User: The target is a bacterial rhodanese-like domain-containing protein.

Target sequence: MKYLFLLLLTLNAFALDFTKDDLSIVKANFKSGKAVIIDTRSQREWNKGHVNGAKRYEVSDLKKLREKGELEKNIPKDKIIYTHCMAGYRAKRAAEILKERGYDVRPLKKGYPDLIKAGFPKK

Starting minibinder: QLESFKRRLERLKRYIEAGEEDEARALYEELKQAVEQAIEEADDEEEDELNEFMDELEFVYLHRQ

This is the structural model for those sequences.
């Protein structure tokens, strides 16, 4: 009985909010090597321009890595993980997958155009 | 189903351009709900496409503020 109620409460507690880290904090953490940036956009969007030094993983890519048990092989667990897309929707979905595996993942509401406007390196 | 969502997005853009704010808000909320329901039933590839659409929908509506 108690464990059933606890399970139901923990399911509700897995919902993530967007990070409150402003982009100046995100940029500092990224440049210092404290954080990794994951671009959760499609290959087509990435090819048109992306943050230099980011890694690209769509939601489906992360699900496949999770199924294979290869998330930690590809994404460092000892760093802050920022996820971004265009308007935050994909970034939040990706962050939920990583959060389940114990990552310090911080999804951004702000997207690629905002990061470039804020002076993140473009490639 | 994605083509139907894309038609509604184009209608939303027209409401925004015309300054029809009440109509734009109503269509945005209806479309967001419909796409979220479709995501719950999607396979992985379809979900990626719908997730990208949701991101575009939010970019179009929220960045017009």
């Amino acid at each position: 009985m108690k464990y059933l109620f606890l399970l139901l409460l923990t399911l509700n507690a897995f919902a993530l909010d967007f990070t409150k880290d402003d982009l100046s904090i995100v940029k500092a953490n990224f440049k210092s090597g404290k954080a990794v940036i994951i671009d959760t956009r499609s290959q087509r969007e990435w090819n048109k321009g992306h943050v230099n030094g980011a890694k690209r993983y769509e939601v489906s890519d992360l699900k496949k890595l999770r199924e294979k048990g290869e998330l930690e092989k590809n994404i460092p667990k000892d760093k802050i993980i920022y996820t971004h897309c265009m308007a935050g929707y994909r970034a939040k979905r990706a962050a939920e997958i990583l959060k389940e595996r114990g990552y310090d993942v911080r999804p951004l509401k702000k997207g690629y155009p905002d990061l470039i406007k804020a002076g993140f390196p473009k490639k | 189903q994605l083509e139907s969502f894309k038609r509604r997005l184009e209608r939303l853009k027209r409401y925004i351009e015309a300054g029809e704010e009440d109509e734009a808000r109503a269509l945005y909320e209806e479309l967001k709900q419909a796409v979220e329901q479709a995501i719950e039933e999607a396979d992985d590839e379809e979900e990626d496409e719908l997730n990208e659409f949701m991101d575009e929908l939010e970019f179009v509506y929220l960045h017009r503020q």

The structures and binding changes here are all computed predictions, not measurements.

The first candidate is D48S/D55M. Binder Asp48 hydrogen-bonds to target Ser60, while binder Asp55 bonds to the target backbone from Met86 to Tyr89 and forms a salt bridge with Arg90. True or false: this would outperform the starting design.

Expert: False, it is predicted to do far worse, with no reliable binding pose. Methionine cannot replace a carboxylate's polar bonds, a likely cause, though both positions change.

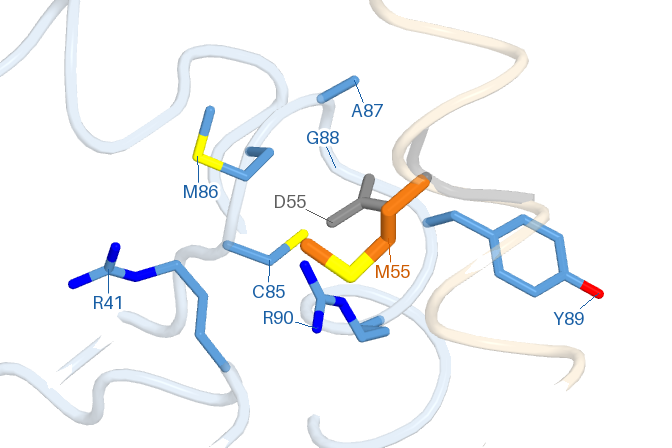
D55M overlaid on the earlier pose near target Met86 to Arg90, with the old side chain gray, the new one orange and target residues blue. Each close-up shows one of several predicted models, with close polar atoms joined by dashes; the description keeps to bonds found in a majority of the models.

User: Besides bonding to target Ser60, Asp48 sits near the like-charged target Glu58. Does D48H leave binding unchanged?

Expert: No, predicted binding goes down. His48 hydrogen-bonds to target Glu58, and binder Phe59 gains contact with target Pro113, but the Ser60 bonds disappear. They seem to matter more than relieving the repulsion.

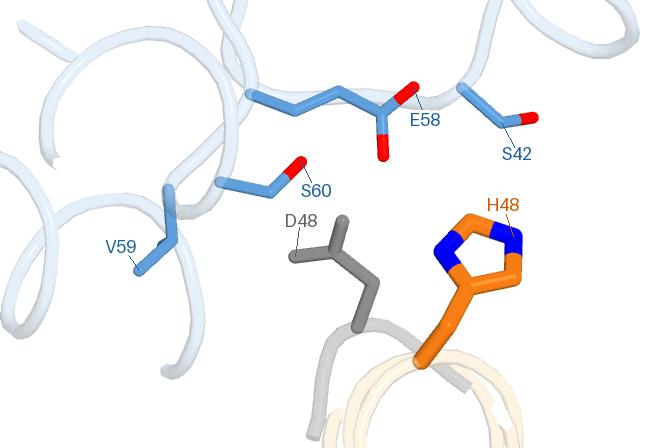
D48H beside target Glu58, Val59 and Ser60.

User: Binder Leu62 only grazes target Lys109. Does L62Q leave affinity intact?

Expert: Predicted affinity actually increases, making this the current lead. Gln62 rests against Lys109 and hydrogen-bonds to the backbone of target Ala87, which leucine's side chain cannot do. That may explain the gain.

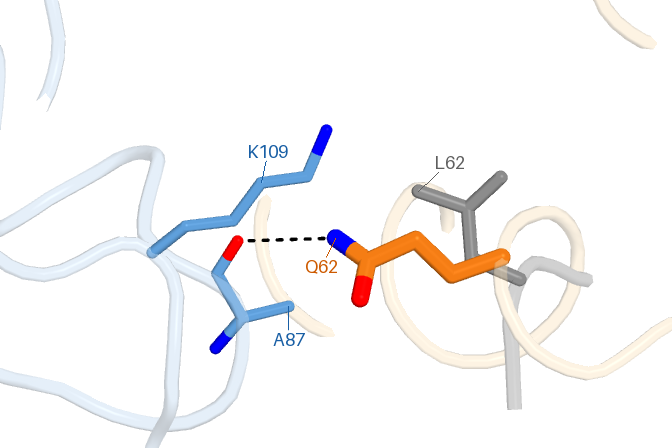
L62Q with target Ala87 and Lys109.

User: Binder Glu47 forms salt bridges with target Lys63 and Arg93, Asp48 holds target Ser60, and Asp55 grips the target's Met86 loop. Would E47Q/D48E/D55N be worth keeping?

Expert: No, predicted binding declines sharply, and no convincing pose emerges. These conservative-looking mutations remove two charges and lengthen a side chain, and their effects cannot be separated.

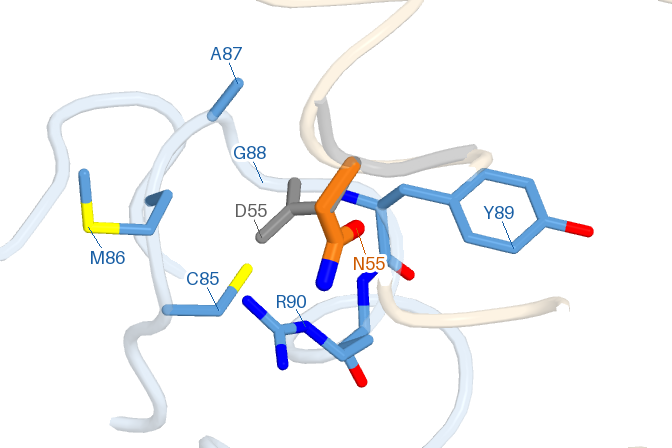
D55N overlaid on the earlier pose, near target Cys85 to Arg90.

User: Glu29, on the binder's second helix, has no lasting target contact. Does E29L undermine the current lead?

Expert: No, it keeps pace in the predictions. Leu29 makes no lasting contact either, which probably explains the tie. Glu29 stays.

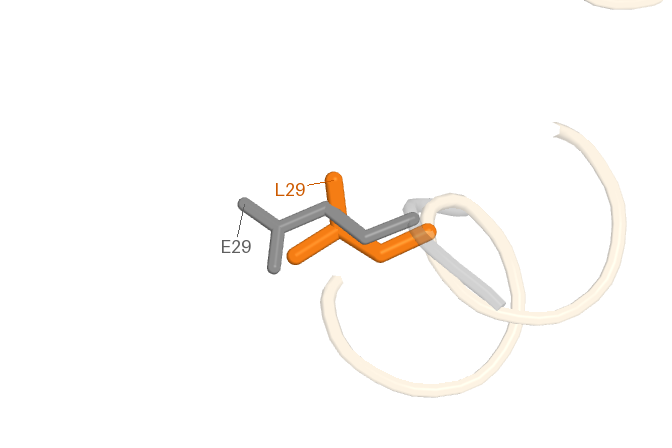
E29L, with no target residue close enough to draw.

User: Binder Glu52 forms a salt bridge with target Arg44, near Glu45 and against Arg90. Is my colleague right that E52Q binds more poorly?

Expert: No, predicted binding is comparable, and Glu52 stays. Gln52 keeps the Arg90 contact. Losing the attraction to Arg44 may be offset by losing the repulsion from Glu45.

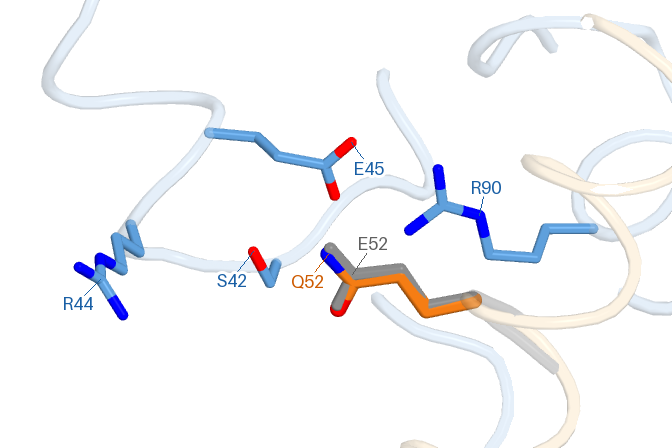
E52Q among target Arg44, Glu45 and Arg90.

User: Binder Asn51 touches target Tyr89 and Arg90 and hydrogen-bonds to Arg93. The binder's own Glu58 skims target Ala87 and Tyr89. True or false: N51L/E58L would outperform the current lead.

Expert: True, it is predicted to bind better, and both mutations carry forward. Leu51 nestles among target Val59, Tyr89, Arg90 and Arg93, while Leu58 leans on Tyr89. Nonpolar packing around that ring plausibly outweighs the lost hydrogen bond, though neither leucine can take sole credit.

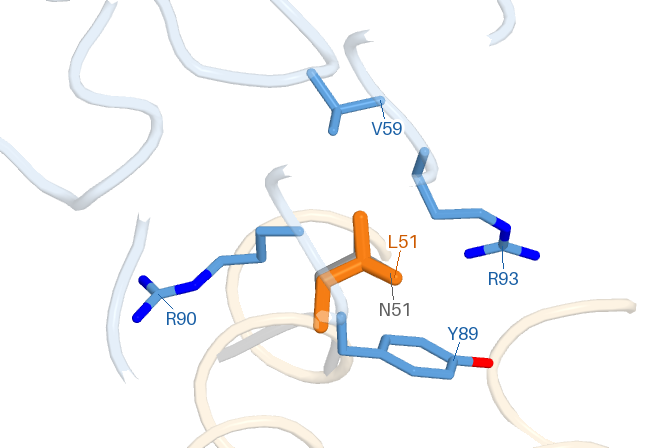
N51L with target Val59, Tyr89, Arg90 and Arg93.

User: Binder Glu36 brushes target Tyr89, and Asp55 bonds to the target's loop backbone and Arg90. Does E36F/D55Y leave binding unchanged?

Expert: No, predicted binding falls steeply, without a dependable pose. Tyrosine is probably too bulky for the aspartate's niche and lacks its charge, although Phe36 could also contribute.

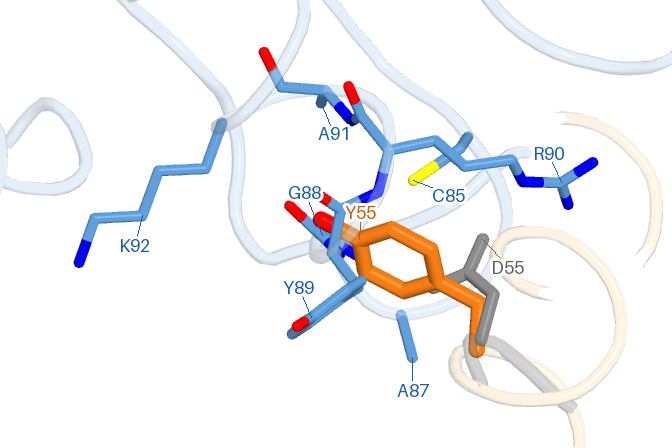
D55Y overlaid on the earlier pose, near target Ala87 to Lys92.

User: Ile39, on the binder's second helix, sits against target Tyr89. Does I39Y leave affinity intact?

Expert: No, predicted affinity drops greatly. Tyr39 loses the Tyr89 contact and only grazes target Lys63. The larger ring apparently cannot fit where the compact isoleucine does.

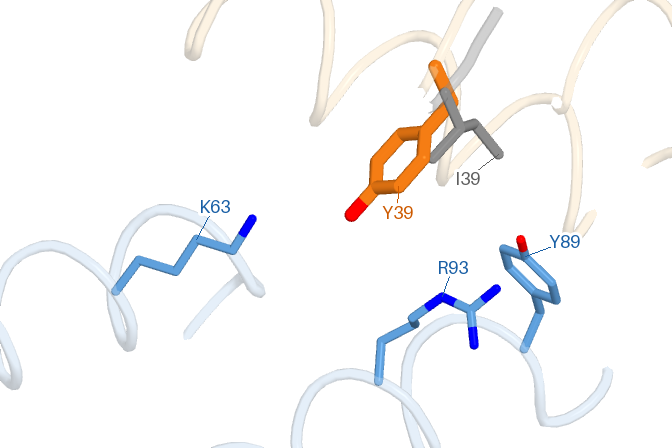
I39Y with target Lys63, Tyr89 and Arg93.

User: Binder Leu51 fits among target Val59, Tyr89, Arg90 and Arg93, and binder Phe59 rests on target Met86. Would L51R/F59A be worth adopting?

Expert: No, modelled binding declines severely, and no credible pose is found. Arg51 would bring positive charge beside two target arginines, while Ala59 would give up the ring's packing. Either could be responsible.

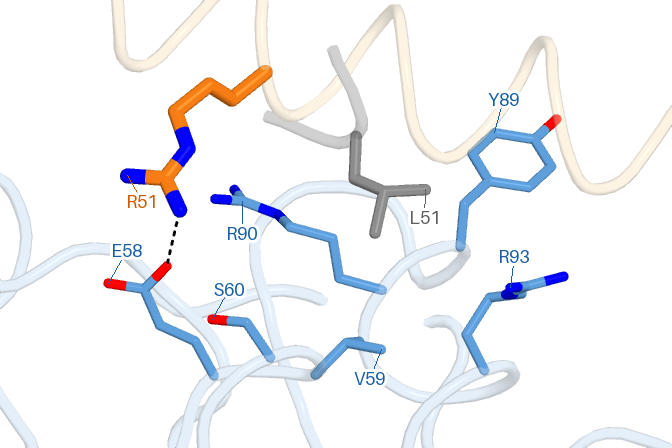
L51R near target Val59, Tyr89, Arg90 and Arg93.

User: Does F59Y, at that same contact with target Met86, undermine the current lead?

Expert: No, it is expected to keep pace. Tyr59 still lies on Met86, and its hydroxyl seems to add little. The current lead retains Phe59.

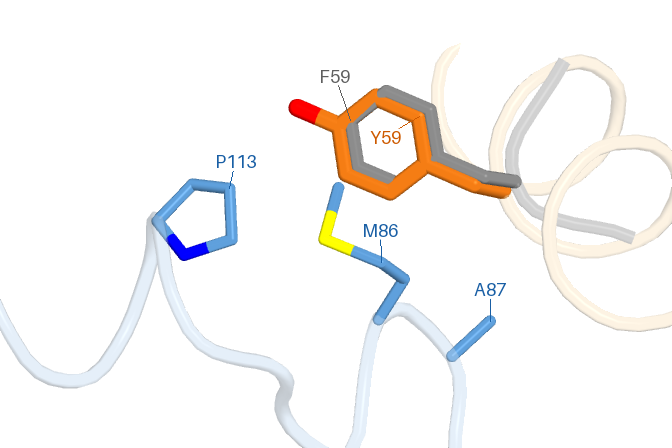
F59Y with target Met86, Ala87 and Pro113.

User: Binder Leu58 leans on target Tyr89. My colleague thinks L58K binds more poorly. Is that so?

Expert: Yes, the prediction agrees with your colleague. Lys58 still reaches Tyr89, so the contact alone does not explain the loss. A charged, flexible chain probably covers the ring less well than leucine.

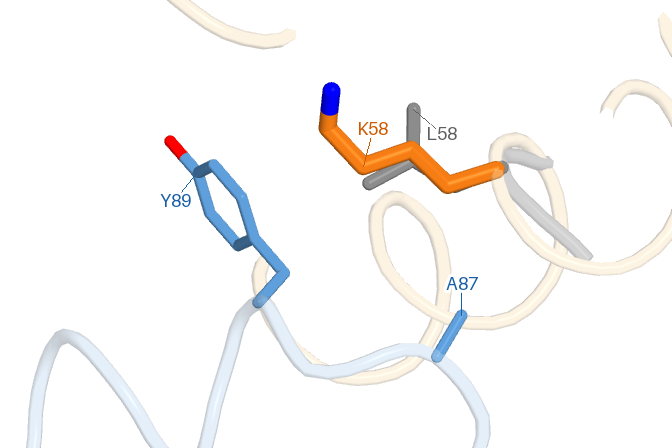
L58K beside target Ala87 and Tyr89.

User: Binder Gln33 has no persistent target contact, and Phe59 touches target Met86. True or false: Q33A/F59Y would outperform the current lead.

Expert: False, the two are predicted to tie, so neither mutation is adopted. Ala33 also lacks a steady contact, and Tyr59 lightly brushes target Met86, Ala87 and Pro113. Both changes appear tolerated.

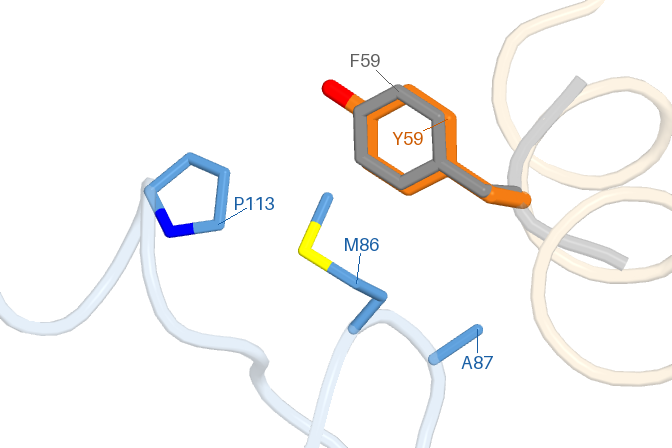
F59Y near target Met86, Ala87 and Pro113.

User: Binder Glu52 pairs with target Arg44, Asp55 with the target's loop and Arg90, and Phe59 with target Met86. Does E52L/D55V/F59P leave binding unchanged?

Expert: No, predicted binding plummets, leaving no trustworthy pose. Two carboxylates vanish, and proline may distort the binder's third helix, so several causes are possible.

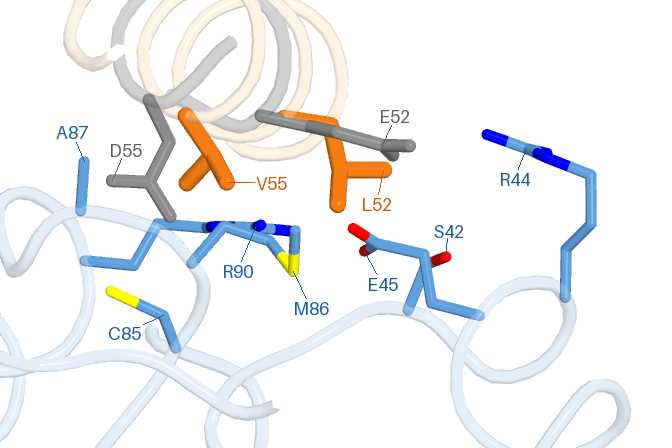
D55V and E52L overlaid on the earlier pose, near target Arg44, Met86 and Arg90.

User: With binder Asp55 bonded to the target's loop and Leu58 against target Tyr89, does D55H/L58Y leave affinity intact?

Expert: No, predicted affinity drops heavily, and the pose is uncertain. Histidine probably cannot reproduce aspartate's spread of backbone bonds, and Tyr58 may add crowding.

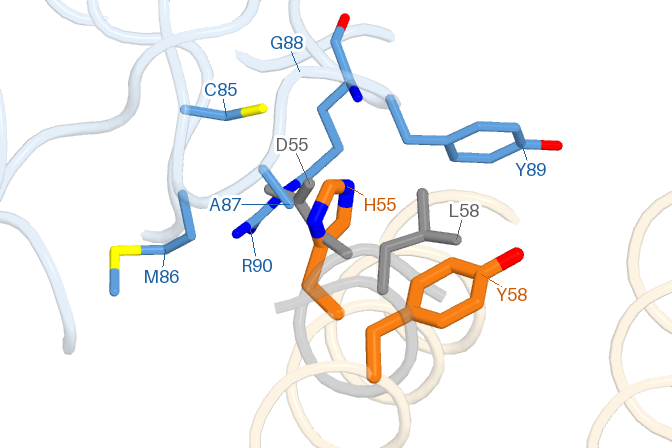
D55H and L58Y beside target Cys85 to Arg90.

User: Binder Leu58 and Phe59 cover target Tyr89 and Met86, respectively. Would L58N/F59L be worth keeping?

Expert: No, predicted binding declines. Leu59 contacts target Met86 and Ala87, but Asn58 hardly reaches Ala87 or Tyr89. Together with L58K, this suggests that position 58 prefers nonpolar packing, though Leu59 may share the blame.

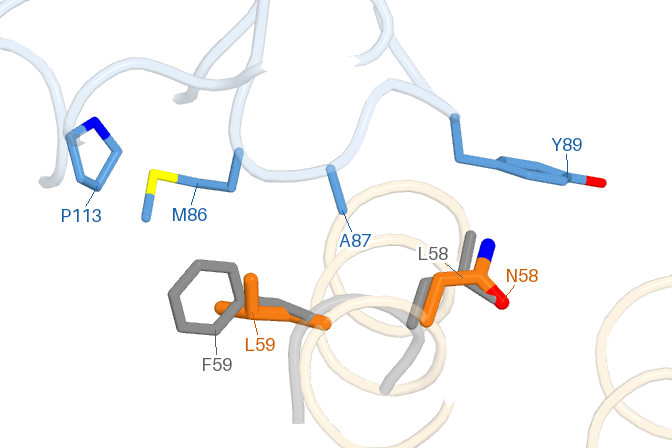
L58N and F59L with target Met86, Ala87, Tyr89 and Pro113.

User: In the current lead, binder Gln62 now only skims target Ala87 and Lys109. Does Q62R undermine binding?

Expert: No, it holds level in the model, and Gln62 stays. Arg62 contacts both residues and hydrogen-bonds to their backbones, but repulsion from Lys109 may cancel the benefit.

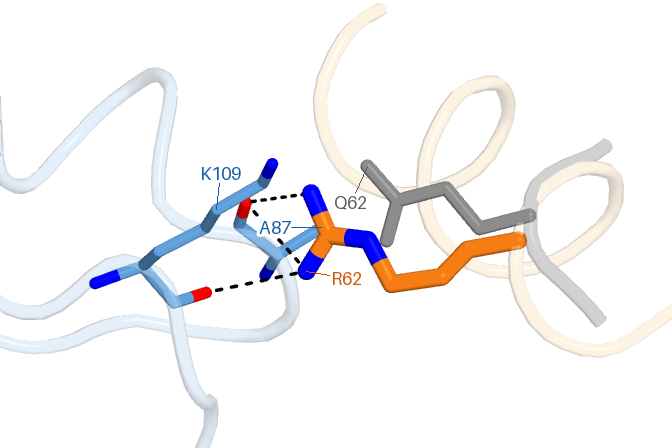
Q62R beside target Ala87 and Lys109.

User: Binder Asp48 bonds to target Ser60, Leu51 lies by target Val59 and Tyr89, and Asp55 holds the target's loop. Is my colleague right that D48E/L51Q/D55N binds more poorly?

Expert: Yes, much more poorly by prediction, with no well-defined pose. Asn55 loses the charge that pairs with target Arg90, Glu48 may overreach Ser60, and Gln51 makes a nonpolar contact polar. Their separate costs are unknown.

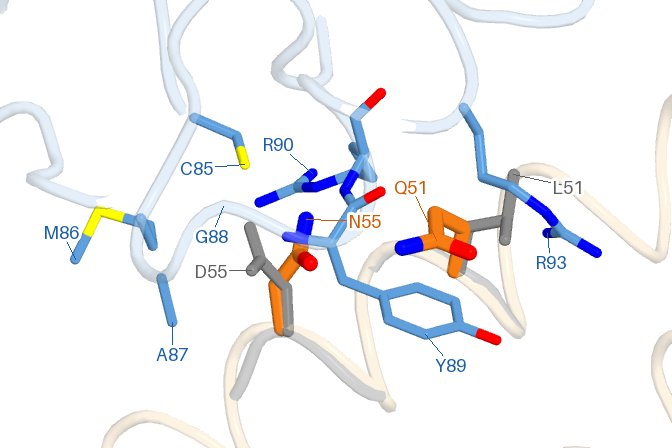
D55N and L51Q overlaid on the earlier pose, near target Met86, Tyr89, Arg90 and Arg93.

User: Binder Glu49 and Glu56 make no steady target contacts, and Phe59 rests on target Met86. True or false: E49D/E56N/F59Y would outperform the current lead.

Expert: True, predicted binding improves, and all three carry forward. Asp49 has no steady contact, Asn56 grazes target Glu45, Met86 and Arg90, and Tyr59 spans Met86 and Pro113. Since F59Y alone ties, the gain seems to need at least one of the other mutations. Removing negative charge near Glu45 might help, but the contacts do not settle it.

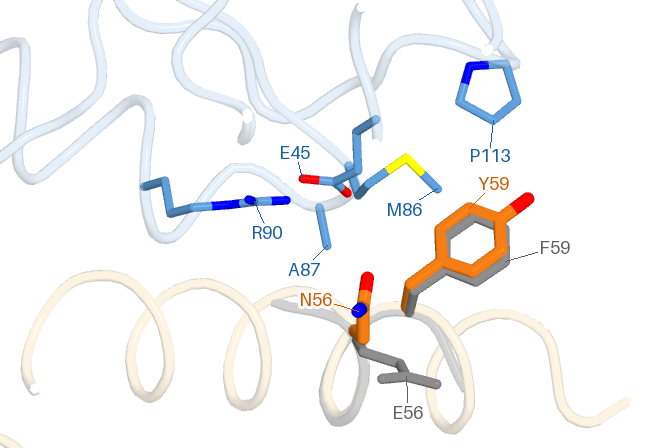
F59Y and E56N with target Glu45, Met86, Arg90 and Pro113.

User: Which design is best overall, and what does this target want?

Expert: That last candidate is best. It carries E49D/N51L/E56N/E58L/F59Y/L62Q and is predicted to bind far better than the start, with a confidently modelled interface.

Final sequence: QLESFKRRLERLKRYIEAGEEDEARALYEELKQAVEQAIEEADDEEEDDLLEFMDNLLYVYQHRQ

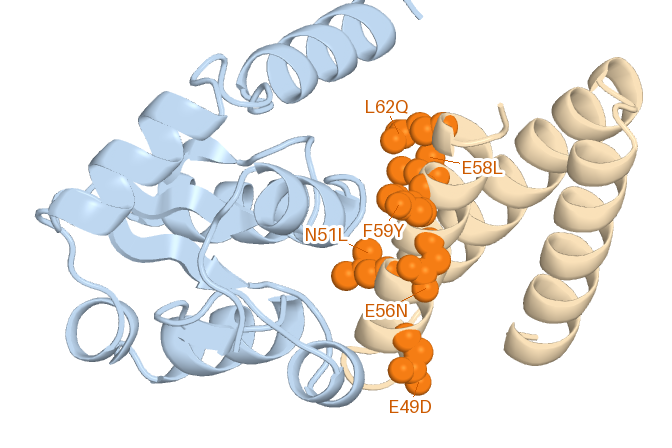
The final complex, with the target pale blue, the binder pale orange and side chains that differ from the start as orange spheres.

The predictions favor a polar anchor with nonpolar packing beside it, mostly from the binder's third helix. Asp55 appears to be that anchor, bonding to the target backbone from Met86 to Tyr89 and pairing with Arg90. Every candidate replacing it fares far worse, although none changes it alone. Binder Asp48 is favored for its bonds to target Ser60, while binder Glu47 and Asp44 provide salt bridges to target Lys63, with Glu47 also reaching Arg93.

Around target Tyr89, the favored side chains are aliphatic: binder Ile39, Leu51 and Leu58, alongside the unchanged Met54. Binder position 59 accepts phenylalanine or tyrosine against target Met86. Position 62 does well with glutamine or arginine, though its contact is not consistent, and position 52 tolerates glutamine.

The predictions argue against replacing Asp55, putting histidine at 48, placing a large ring at 39, or introducing lysine and probably other polar side chains at 58.